A helix with a row of exposed leucines poses a particular problem of recognition: a partner must cover a long nonpolar strip while accommodating the charged and polar groups along its edges. Such a strip, with lysines toward one end and a glutamate and several serines beyond the other, lies near the N-terminus of an HTH merR-type domain-containing protein from Levilactobacillus. Every structure and outcome described here is computed, and none rests on a binding measurement.

Target sequence: MSQYLFLKKDKIRLLSSQLDSLYWLLVSSEGSSSMTTYTTKQVADRLNMSVSQLQYYDQLGIIPDLQRTANGYRQFTAANVTWLTQVKVFIDSGMPLKDIQRLTTLVLAGKRQTAAQQNAIIADHLAHLKHRQAETAAQITFIENFLAEHPTD

Starting binder: SRALYEKYRREALMYYRRAKGLLQLLQRPADAEIETDEEEDEEIFSQARGNMSMLADFIILVHKYAQ

In silico complex, binder last:
Amino acid sequence: MSQYLFLKKDKIRLLSSQLDSLYWLLVSSEGSSSMTTYTTKQVADRLNMSVSQLQYYDQLGIIPDLQRTANGYRQFTAANVTWLTQVKVFIDSGMPLKDIQRLTTLVLAGKRQTAAQQNAIIADHLAHLKHRQAETAAQITFIENFLAEHPTD
Amino acid sequence: SRALYEKYRREALMYYRRAKGLLQLLQRPADAEIETDEEEDEEIFSQARGNMSMLADFIILVHKYAQ
Repeated sequence: MSQYLFLKKDKIRLLSSQLDSLYWLLVSSEGSSSMTTYTTKQVADRLNMSVSQLQYYDQLGIIPDLQRTANGYRQFTAANVTWLTQVKVFIDSGMPLKDIQRLTTLVLAGKRQTAAQQNAIIADHLAHLKHRQAETAAQITFIENFLAEHPTD
Repeated sequence: SRALYEKYRREALMYYRRAKGLLQLLQRPADAEIETDEEEDEEIFSQARGNMSMLADFIILVHKYAQ
């Protein structure tokens, strides 16, 4: 019960954070054309990322169709921020950046046409996460037994 | 295109409210002695994700027609 409740709370927190980012995109468009694109700083602050992280991800090609001003400043669209909200889950859960680059390439080639290939990458990552979960559970058991066998004064 | 902007904004707000309400339903203080129905929770999570997907689609349209 308590383990499920912790997992449930974490899932709620994740989805609530994503929903808040979507709401920010919606309200920032209201009554003003000046908010049709976002600066790197605005996106970093909203997504709890650093400017350096976003610049690095752009260099890796994992932000599809990112535009720049004539002066070279990045212009993030709502589509870019929406994509980054999803990708952040993969990054935070430890998906290799090479796999994220491949997902980005597939999306650019045709989101619907390459959906099976995208799902294969995501499913493989899920299998790795489940494996790490099982390994962690075994390690917890080992350490609990170690502590139970270690006398304290 | 102002009419389309207003339409898509209304749609986006509708999906936002649905997703928000579903997440609030899951967040209500639970009695620690009350059994949690995982199947019901997963259905609610699925519905919330579906409403968020629709919200994202309409946000892109709102931004397209904001100009």

The binder is a 67-residue miniprotein that lays two helices along the site. Each mutant is made from, and compared with, the best design so far, called the reference. Changes always refer to binder residues.

## Mutant 1: positions 9 and 38

Arg9Gly/Glu38Asn is predicted to destabilize the complex severely. In the reference, Arg9 of the first helix forms a salt bridge with target Glu30, and Glu38 of the second rests against target Tyr4. Glycine cannot keep that bridge and tends to weaken helices, but the mutant has no reliable modelled position on the target, so the cause is uncertain.

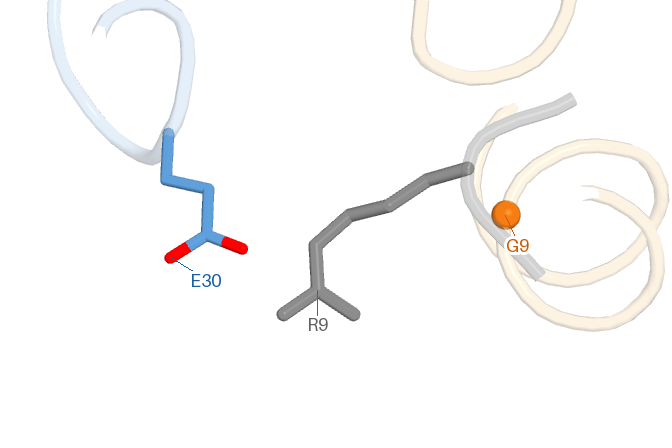
Arg9Gly overlaid on the earlier design's pose near target Glu30, with the old side chain gray, the new one orange and target residues blue. Each close-up shows one of several predicted models, with close polar atoms joined by dashes; the text goes by what most predictions agree on, which may be fewer bonds.

## Mutant 2: positions 20, 32 and 56

Lys20Arg/Ala32Asn/Ala56Glu is predicted to be neutral. Arg20 keeps the lysine's contact with target Leu19 and adds a hydrogen bond to Ser16 and a salt bridge to Asp20. Glu56 meets target Leu22 and Thr82, which alanine only grazed, while position 32 stays out of contact. The cost of taking charged groups out of water may offset the new interactions.

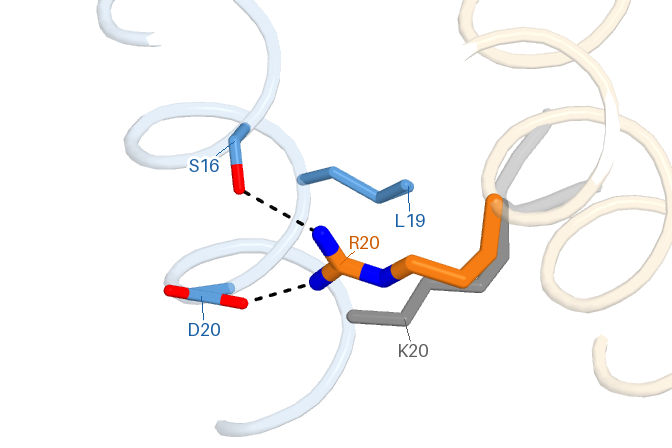
Lys20Arg with target Ser16, Leu19 and Asp20.

## Mutant 3: positions 43 and 59

With Glu43Arg/Ile59Val, predicted affinity is essentially unchanged. Neither residue at position 43 makes steady contact with the target. Valine, one methylene smaller than isoleucine, gives up target Leu22 but keeps Leu25 and Leu26, suggesting some room for variation in this part of the second helix.

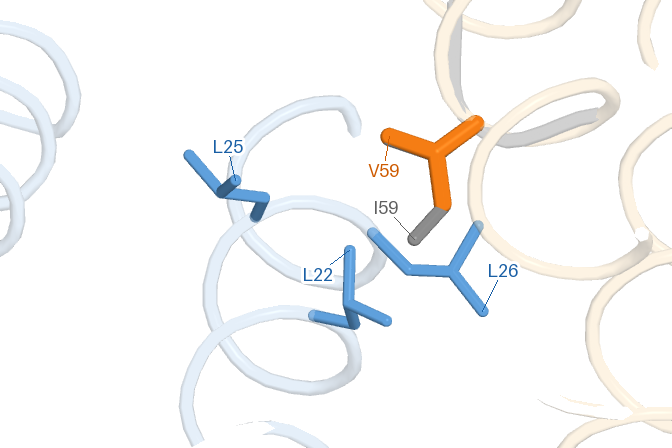
Ile59Val with target Leu22, Leu25 and Leu26, the old binder overlaid on the new pose.

## Mutant 4: positions 52 and 63

Met52Tyr/His63Leu is predicted to impair binding. Tyr52 touches the same target residues as methionine: Leu15, Gln18, Leu19 and Leu22. His63, however, donated or accepted hydrogen bonds at target Tyr38 and the Leu25 backbone and lay against Ser29 and Ala78, whereas leucine merely brushes Ser29. Losing this polar anchor is the likelier cause, although binder Asp41 also loses its hydrogen bond to target Tyr4.

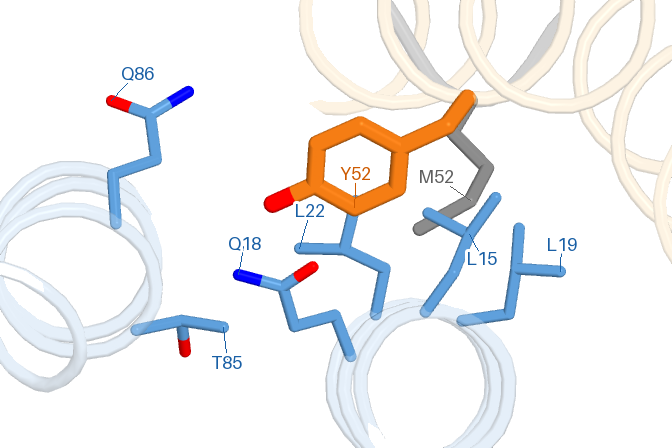
Met52Tyr with target Leu15, Gln18, Leu19, Leu22, Thr85 and Gln86.

## Mutant 5: positions 55 and 56

For Leu55Lys/Ala56Ser, the predicted effect is strongly negative. Leu55 sits against target Leu22 in the reference, and Ala56 lies just within reach of it. No dependable binding arrangement emerges for the mutant, but a lysine charge amid the target's leucines would plausibly be costly.

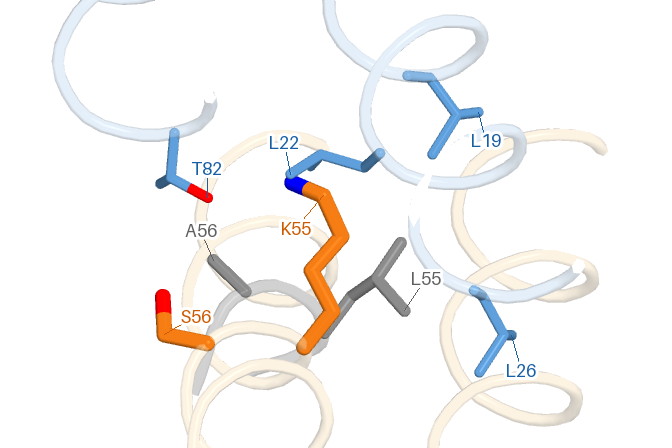
Leu55Lys and Ala56Ser overlaid on the earlier design's pose, with target Leu19, Leu22, Leu26 and Thr82.

## Mutant 6: positions 55 and 67

Leu55Phe/Gln67Leu is predicted to stabilize the complex. Where leucine reached only target Leu22, the phenyl ring spans Leu19, Leu22, Tyr23 and Leu26, taking over some ground from binder Met52 and Ile59. The terminal Leu67 only skims target Ser33 and Ser34, which glutamine did not steadily touch. Broader cover of the nonpolar strip by Phe55 is the more persuasive explanation. Both changes are carried forward in the new reference.

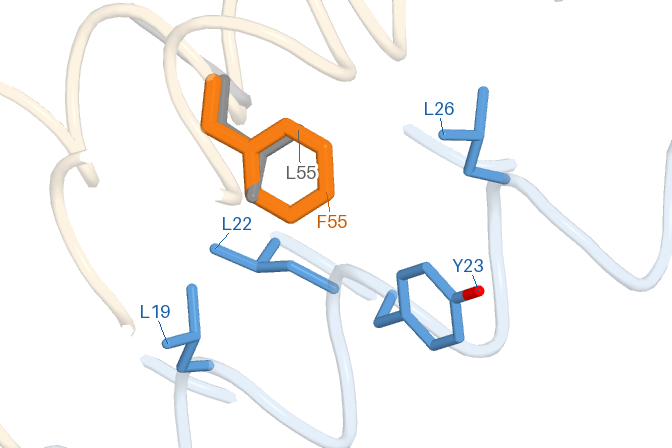
Leu55Phe with target Leu19, Leu22, Tyr23 and Leu26.

## Mutant 7: positions 38 and 52

Predicted affinity falls sharply with Glu38Asp/Met52Gln. Aspartate shortens the side chain beside target Tyr4, and glutamine puts an amide where methionine covered target Leu15, Gln18 and Leu19. A polar group may suit that largely greasy patch poorly, though the modelled complex is too uncertain to separate the two changes.

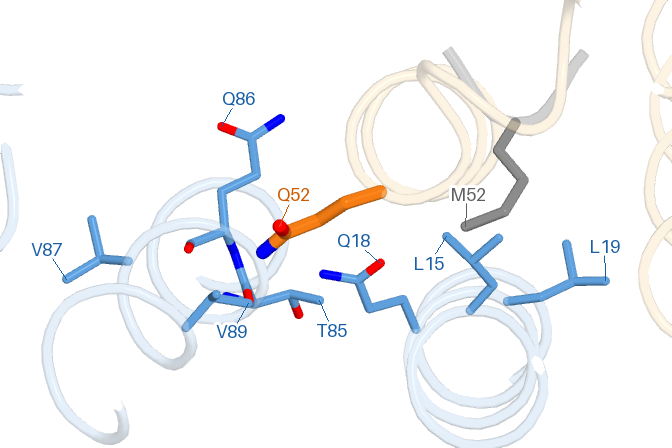
Met52Gln overlaid on the earlier design's pose, with target Leu15, Gln18, Leu19, Thr85, Gln86, Val87 and Val89.

## Mutant 8: positions 20 and 41

Lys20Arg/Asp41Lys is predicted to be highly deleterious. Arg20 again adds bonds to target Ser16 and Asp20, as it did in the neutral mutant 2, so suspicion falls on position 41. Asp41 formed a hydrogen bond with target Tyr4 and a salt bridge with Lys8. Lysine keeps neither, as expected of a positive charge facing another, and binder Leu26 and Phe45 lose their packing against Lys8 too.

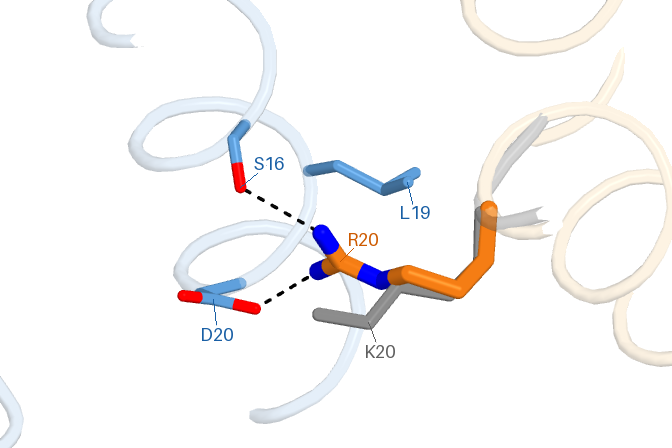
Lys20Arg with target Ser16, Leu19 and Asp20, the old binder overlaid on the new pose.

## Mutant 9: positions 13, 27 and 66

Leu13Gly/Gln27His/Ala66Val is predicted to impair binding greatly. Glycine abandons the contact with target Leu26 and may loosen the first helix. His27 barely reaches target Ile12, on which glutamine rested, and Val66 trades faint contacts with the target's serine loop for an equally faint one with Ser29. The lost packing probably matters, but no single change can be blamed.

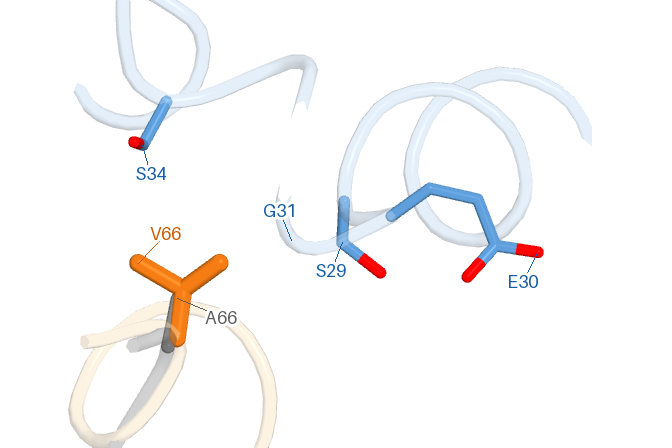
Ala66Val with target Ser29, Glu30, Gly31 and Ser34, the old binder overlaid on the new pose.

## Mutant 10: positions 23 and 38

The predicted effect of Leu23Arg/Glu38Met is negative. Arg23 retains the leucine's contacts with target Leu15 and Ser16 and adds a hydrogen bond to the serine, while Met38 still lies on target Tyr4. Elsewhere, binder Phe45 loses target Leu15, and Arg49 comes close to the like charge of target Lys11. The new bond may not repay placing a charge beside the leucine strip.

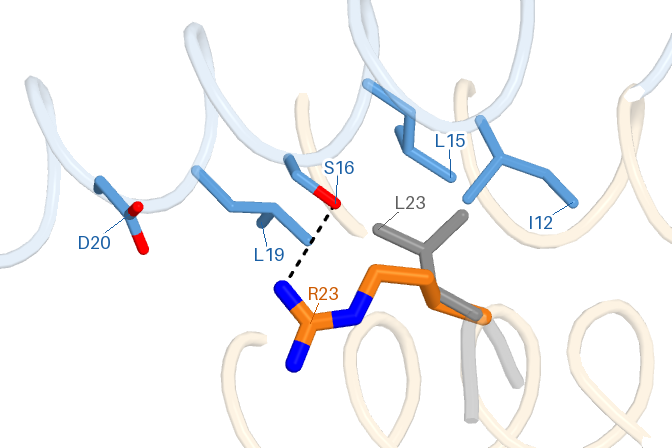
Leu23Arg with target Ile12, Leu15, Ser16, Leu19 and Asp20.

## Mutant 11: positions 20 and 55

Lys20Phe/Phe55Tyr is predicted to destabilize the complex markedly. The first change replaces a flexible chain on target Leu19 with a rigid ring, and the second adds a hydroxyl among target Leu19, Leu22, Tyr23 and Leu26. That hydroxyl might be crowded or lack a partner, but the mutant cannot be placed on the target with any confidence.

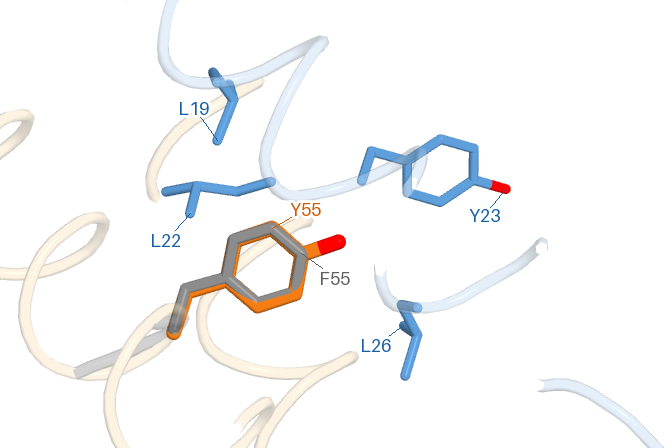
Phe55Tyr overlaid on the earlier design's pose, with target Leu19, Leu22, Tyr23 and Leu26.

## Mutant 12: positions 23, 45 and 55

With Leu23Tyr/Phe45Ile/Phe55Tyr, predicted affinity drops steeply, and again no trustworthy arrangement is found. In the reference, Phe45 covers target Lys8, Lys11, Ile12 and Leu15, a broad surface for isoleucine to match, and tyrosine is much bulkier than the leucine beside target Leu15 and Ser16. Tyr55 recurs in a poor result, though never alone.

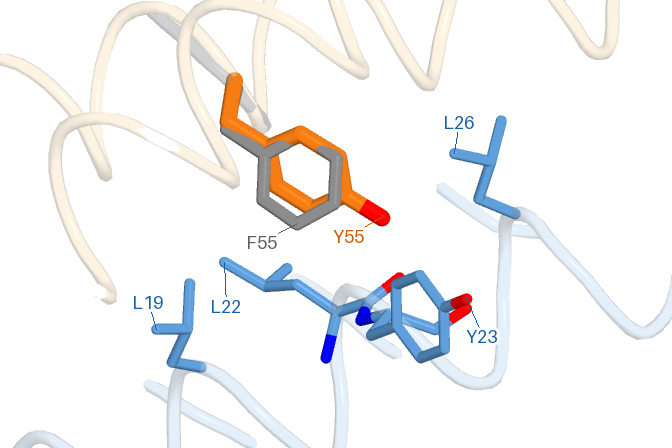
Phe55Tyr of this triple mutant overlaid on the earlier design's pose, with target Leu19, Leu22, Tyr23 and Leu26.

## Mutant 13: positions 30, 38 and 49

Ala30Val/Glu38Pro/Arg49Phe is predicted to be beneficial. Val30 reaches target Lys8 and Lys9, where alanine made no steady contact. Pro38 keeps the contact with target Tyr4 and, near the start of the second helix, may steady the preceding loop: binder Glu35 now hydrogen-bonds to target Ser2 and touches Leu5, and Thr36 bonds to Lys8. Phe49 touches target Leu15 more lightly than arginine did, but removes a positive charge near Lys11. All three changes enter the reference, their individual shares unresolved.

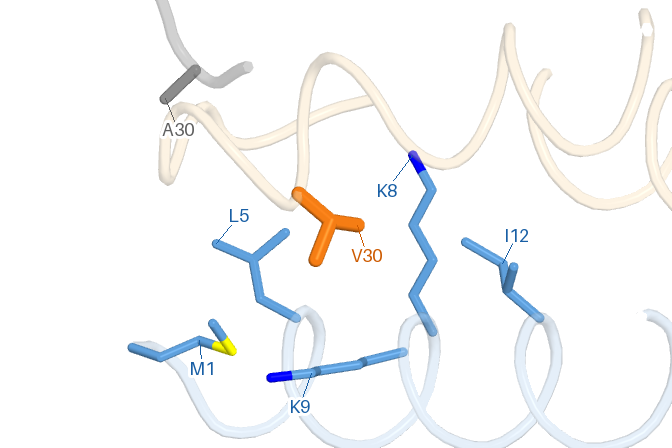
Ala30Val with target Met1, Leu5, Lys8, Lys9 and Ile12, the old binder overlaid on the new pose.

## Mutant 14: positions 13, 37 and 55

Leu13Met/Asp37Glu/Phe55Trp has a strongly negative predicted effect. Met13 preserves the contact with target Leu26, and Glu37 gives up only a marginal one with Tyr4. Trp55 keeps target Leu22, Tyr23 and Leu26 but loses Leu19. The larger ring may shift the binder, since distant contacts made by Val30 and Glu35 also disappear.

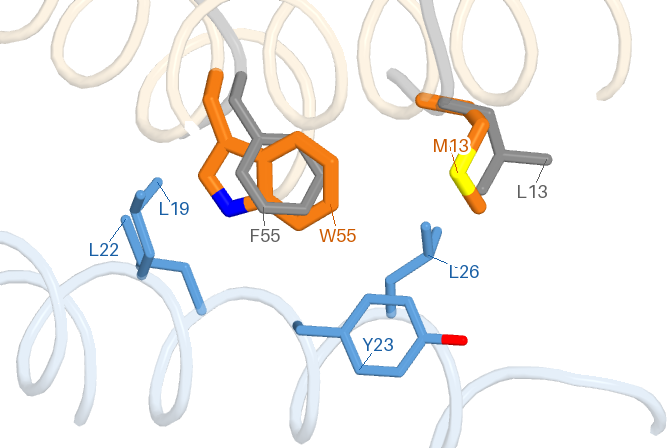
Phe55Trp and Leu13Met with target Leu19, Leu22, Tyr23 and Leu26.

## Mutant 15: positions 16, 26 and 35

Tyr16Leu/Leu26Val/Glu35Tyr is predicted to be deleterious. Leu16 still meets target Leu19 and Tyr23. The shorter Val26 retains target Ile12 and a backbone hydrogen bond to Lys8, but no longer packs against that lysine. Tyr35 loses the glutamate's hold on target Ser2 and Leu5. These small losses around the target's N-terminus may add up.

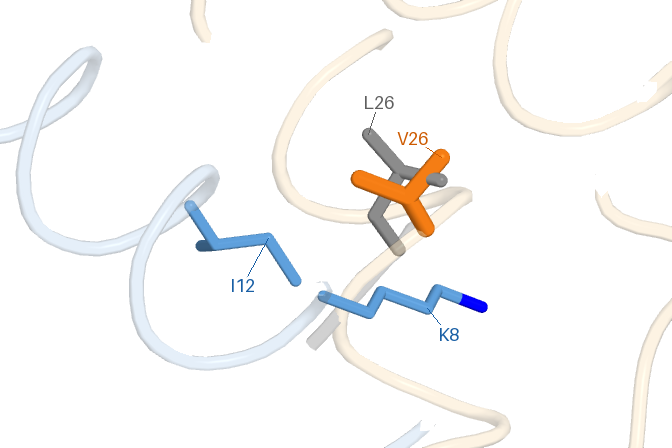
Leu26Val with target Lys8 and Ile12.

## Mutant 16: positions 38, 59 and 67

Predicted affinity falls with Pro38Ser/Ile59Leu/Leu67Ile. Ser38 still touches target Tyr4, and Leu59 adds target Leu26 to its contacts with Leu22 and Leu25. Ile67 rests on target Ser33 but lacks the backbone hydrogen bonds to Ser33 and Ser34 that Leu67 makes in the current reference. Binder Val30 and Glu35 also lose contacts, consistent with proline having organized the loop, though not proving it.

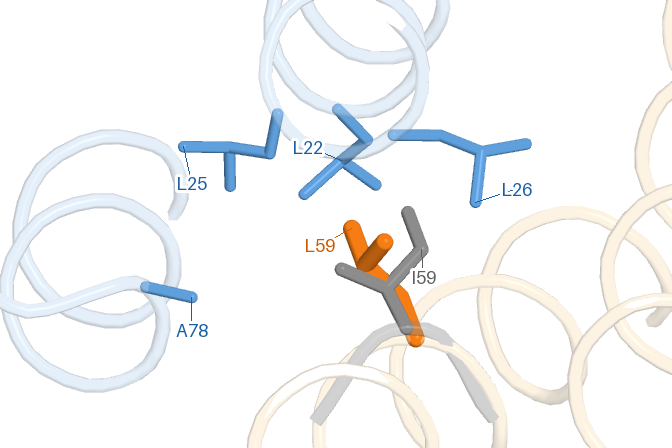
Ile59Leu with target Leu22, Leu25, Leu26 and Ala78.

## Mutant 17: positions 13 and 23

Leu13Lys/Leu23Phe is predicted to impair binding severely. Lys13 scarcely touches target Leu26, which leucine covered, and Phe23 keeps target Leu15 while exchanging Ser16 for Leu19. The first helix appears to resettle: binder Tyr5 and Arg9 gain hydrogen bonds to the target backbone, while Val30 loses target Lys8 and Lys9. Either change could disturb the fit.

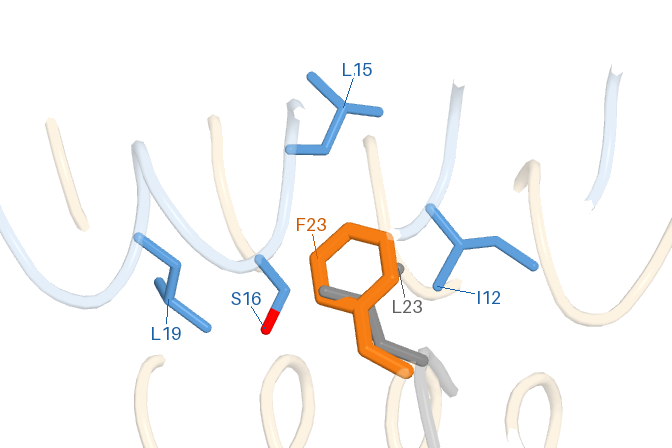
Leu23Phe with target Ile12, Leu15, Ser16 and Leu19.

## Mutant 18: positions 30 and 67

Val30Ala/Leu67Gln, which restores two starting residues, is predicted to be neutral. Ala30 loses target Lys8 and Lys9, Gln67 gives up the backbone bonds to Ser33 and Ser34, and binder Glu35 releases target Ser2 and Leu5. These contacts therefore seem dispensable, which weakens explanations built on them above. By inference, the earlier gains owe more to Phe55 and to Pro38, Phe49 or both.

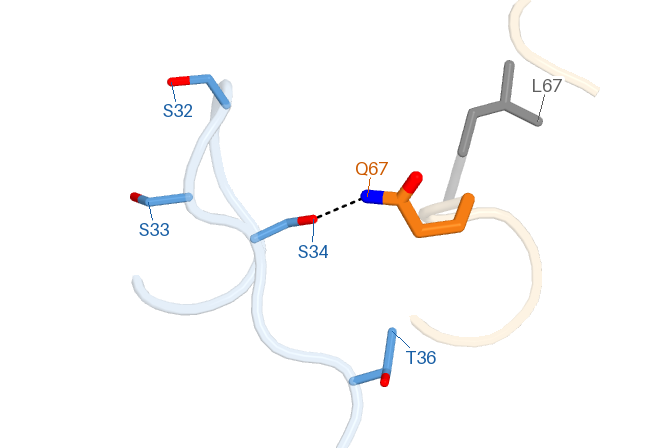
Leu67Gln with target Ser32, Ser33, Ser34 and Thr36.

## The resulting design

The best design overall is mutant 13, which differs from the start by Ala30Val/Glu38Pro/Arg49Phe/Leu55Phe/Gln67Leu. It is predicted to bind far better than the starting binder, and its interface is modelled with confidence.

Final binder: SRALYEKYRREALMYYRRAKGLLQLLQRPVDAEIETDPEEDEEIFSQAFGNMSMFADFIILVHKYAL

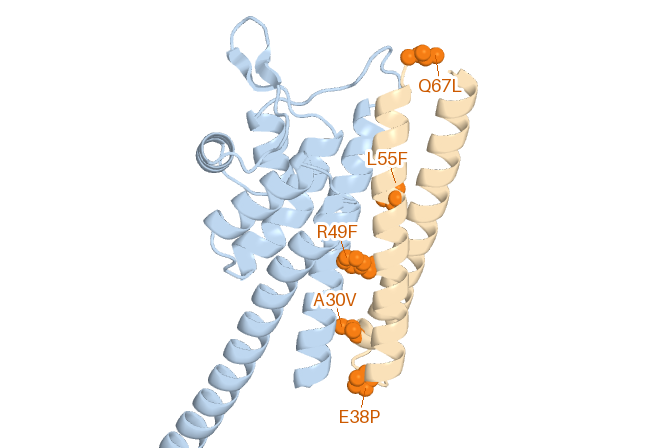
The whole final complex, with the target pale blue, the binder pale orange and side chains that differ from the start as orange spheres.

## What the site asks of a binder

The predictions favor a close-fitting nonpolar face along the target's strip from Ile12 to Leu26. On the binder, this means phenylalanine at 55 and 45, methionine at 52, leucine at 13, 23 and 26, and isoleucine or valine at 59. Polar partners are favored at the edges: binder Asp41 for target Tyr4 and Lys8, Arg9 for Glu30, and His63 for the Leu25 backbone. Proline at 38 and phenylalanine at 49 are favored as a pair, while the choices tested at 30 and 67 seem less decisive.

Because changes always came in groups, the cautions are inferences. The predictions argue against charged or polar groups on the leucine strip, a positive charge facing target Lys8, glycine in the first helix, and rings larger than phenylalanine at 55 or aromatic residues at 23. Extra hydrogen bonds at the rim bring no evident predicted gain, so the fit of the nonpolar core deserves attention first.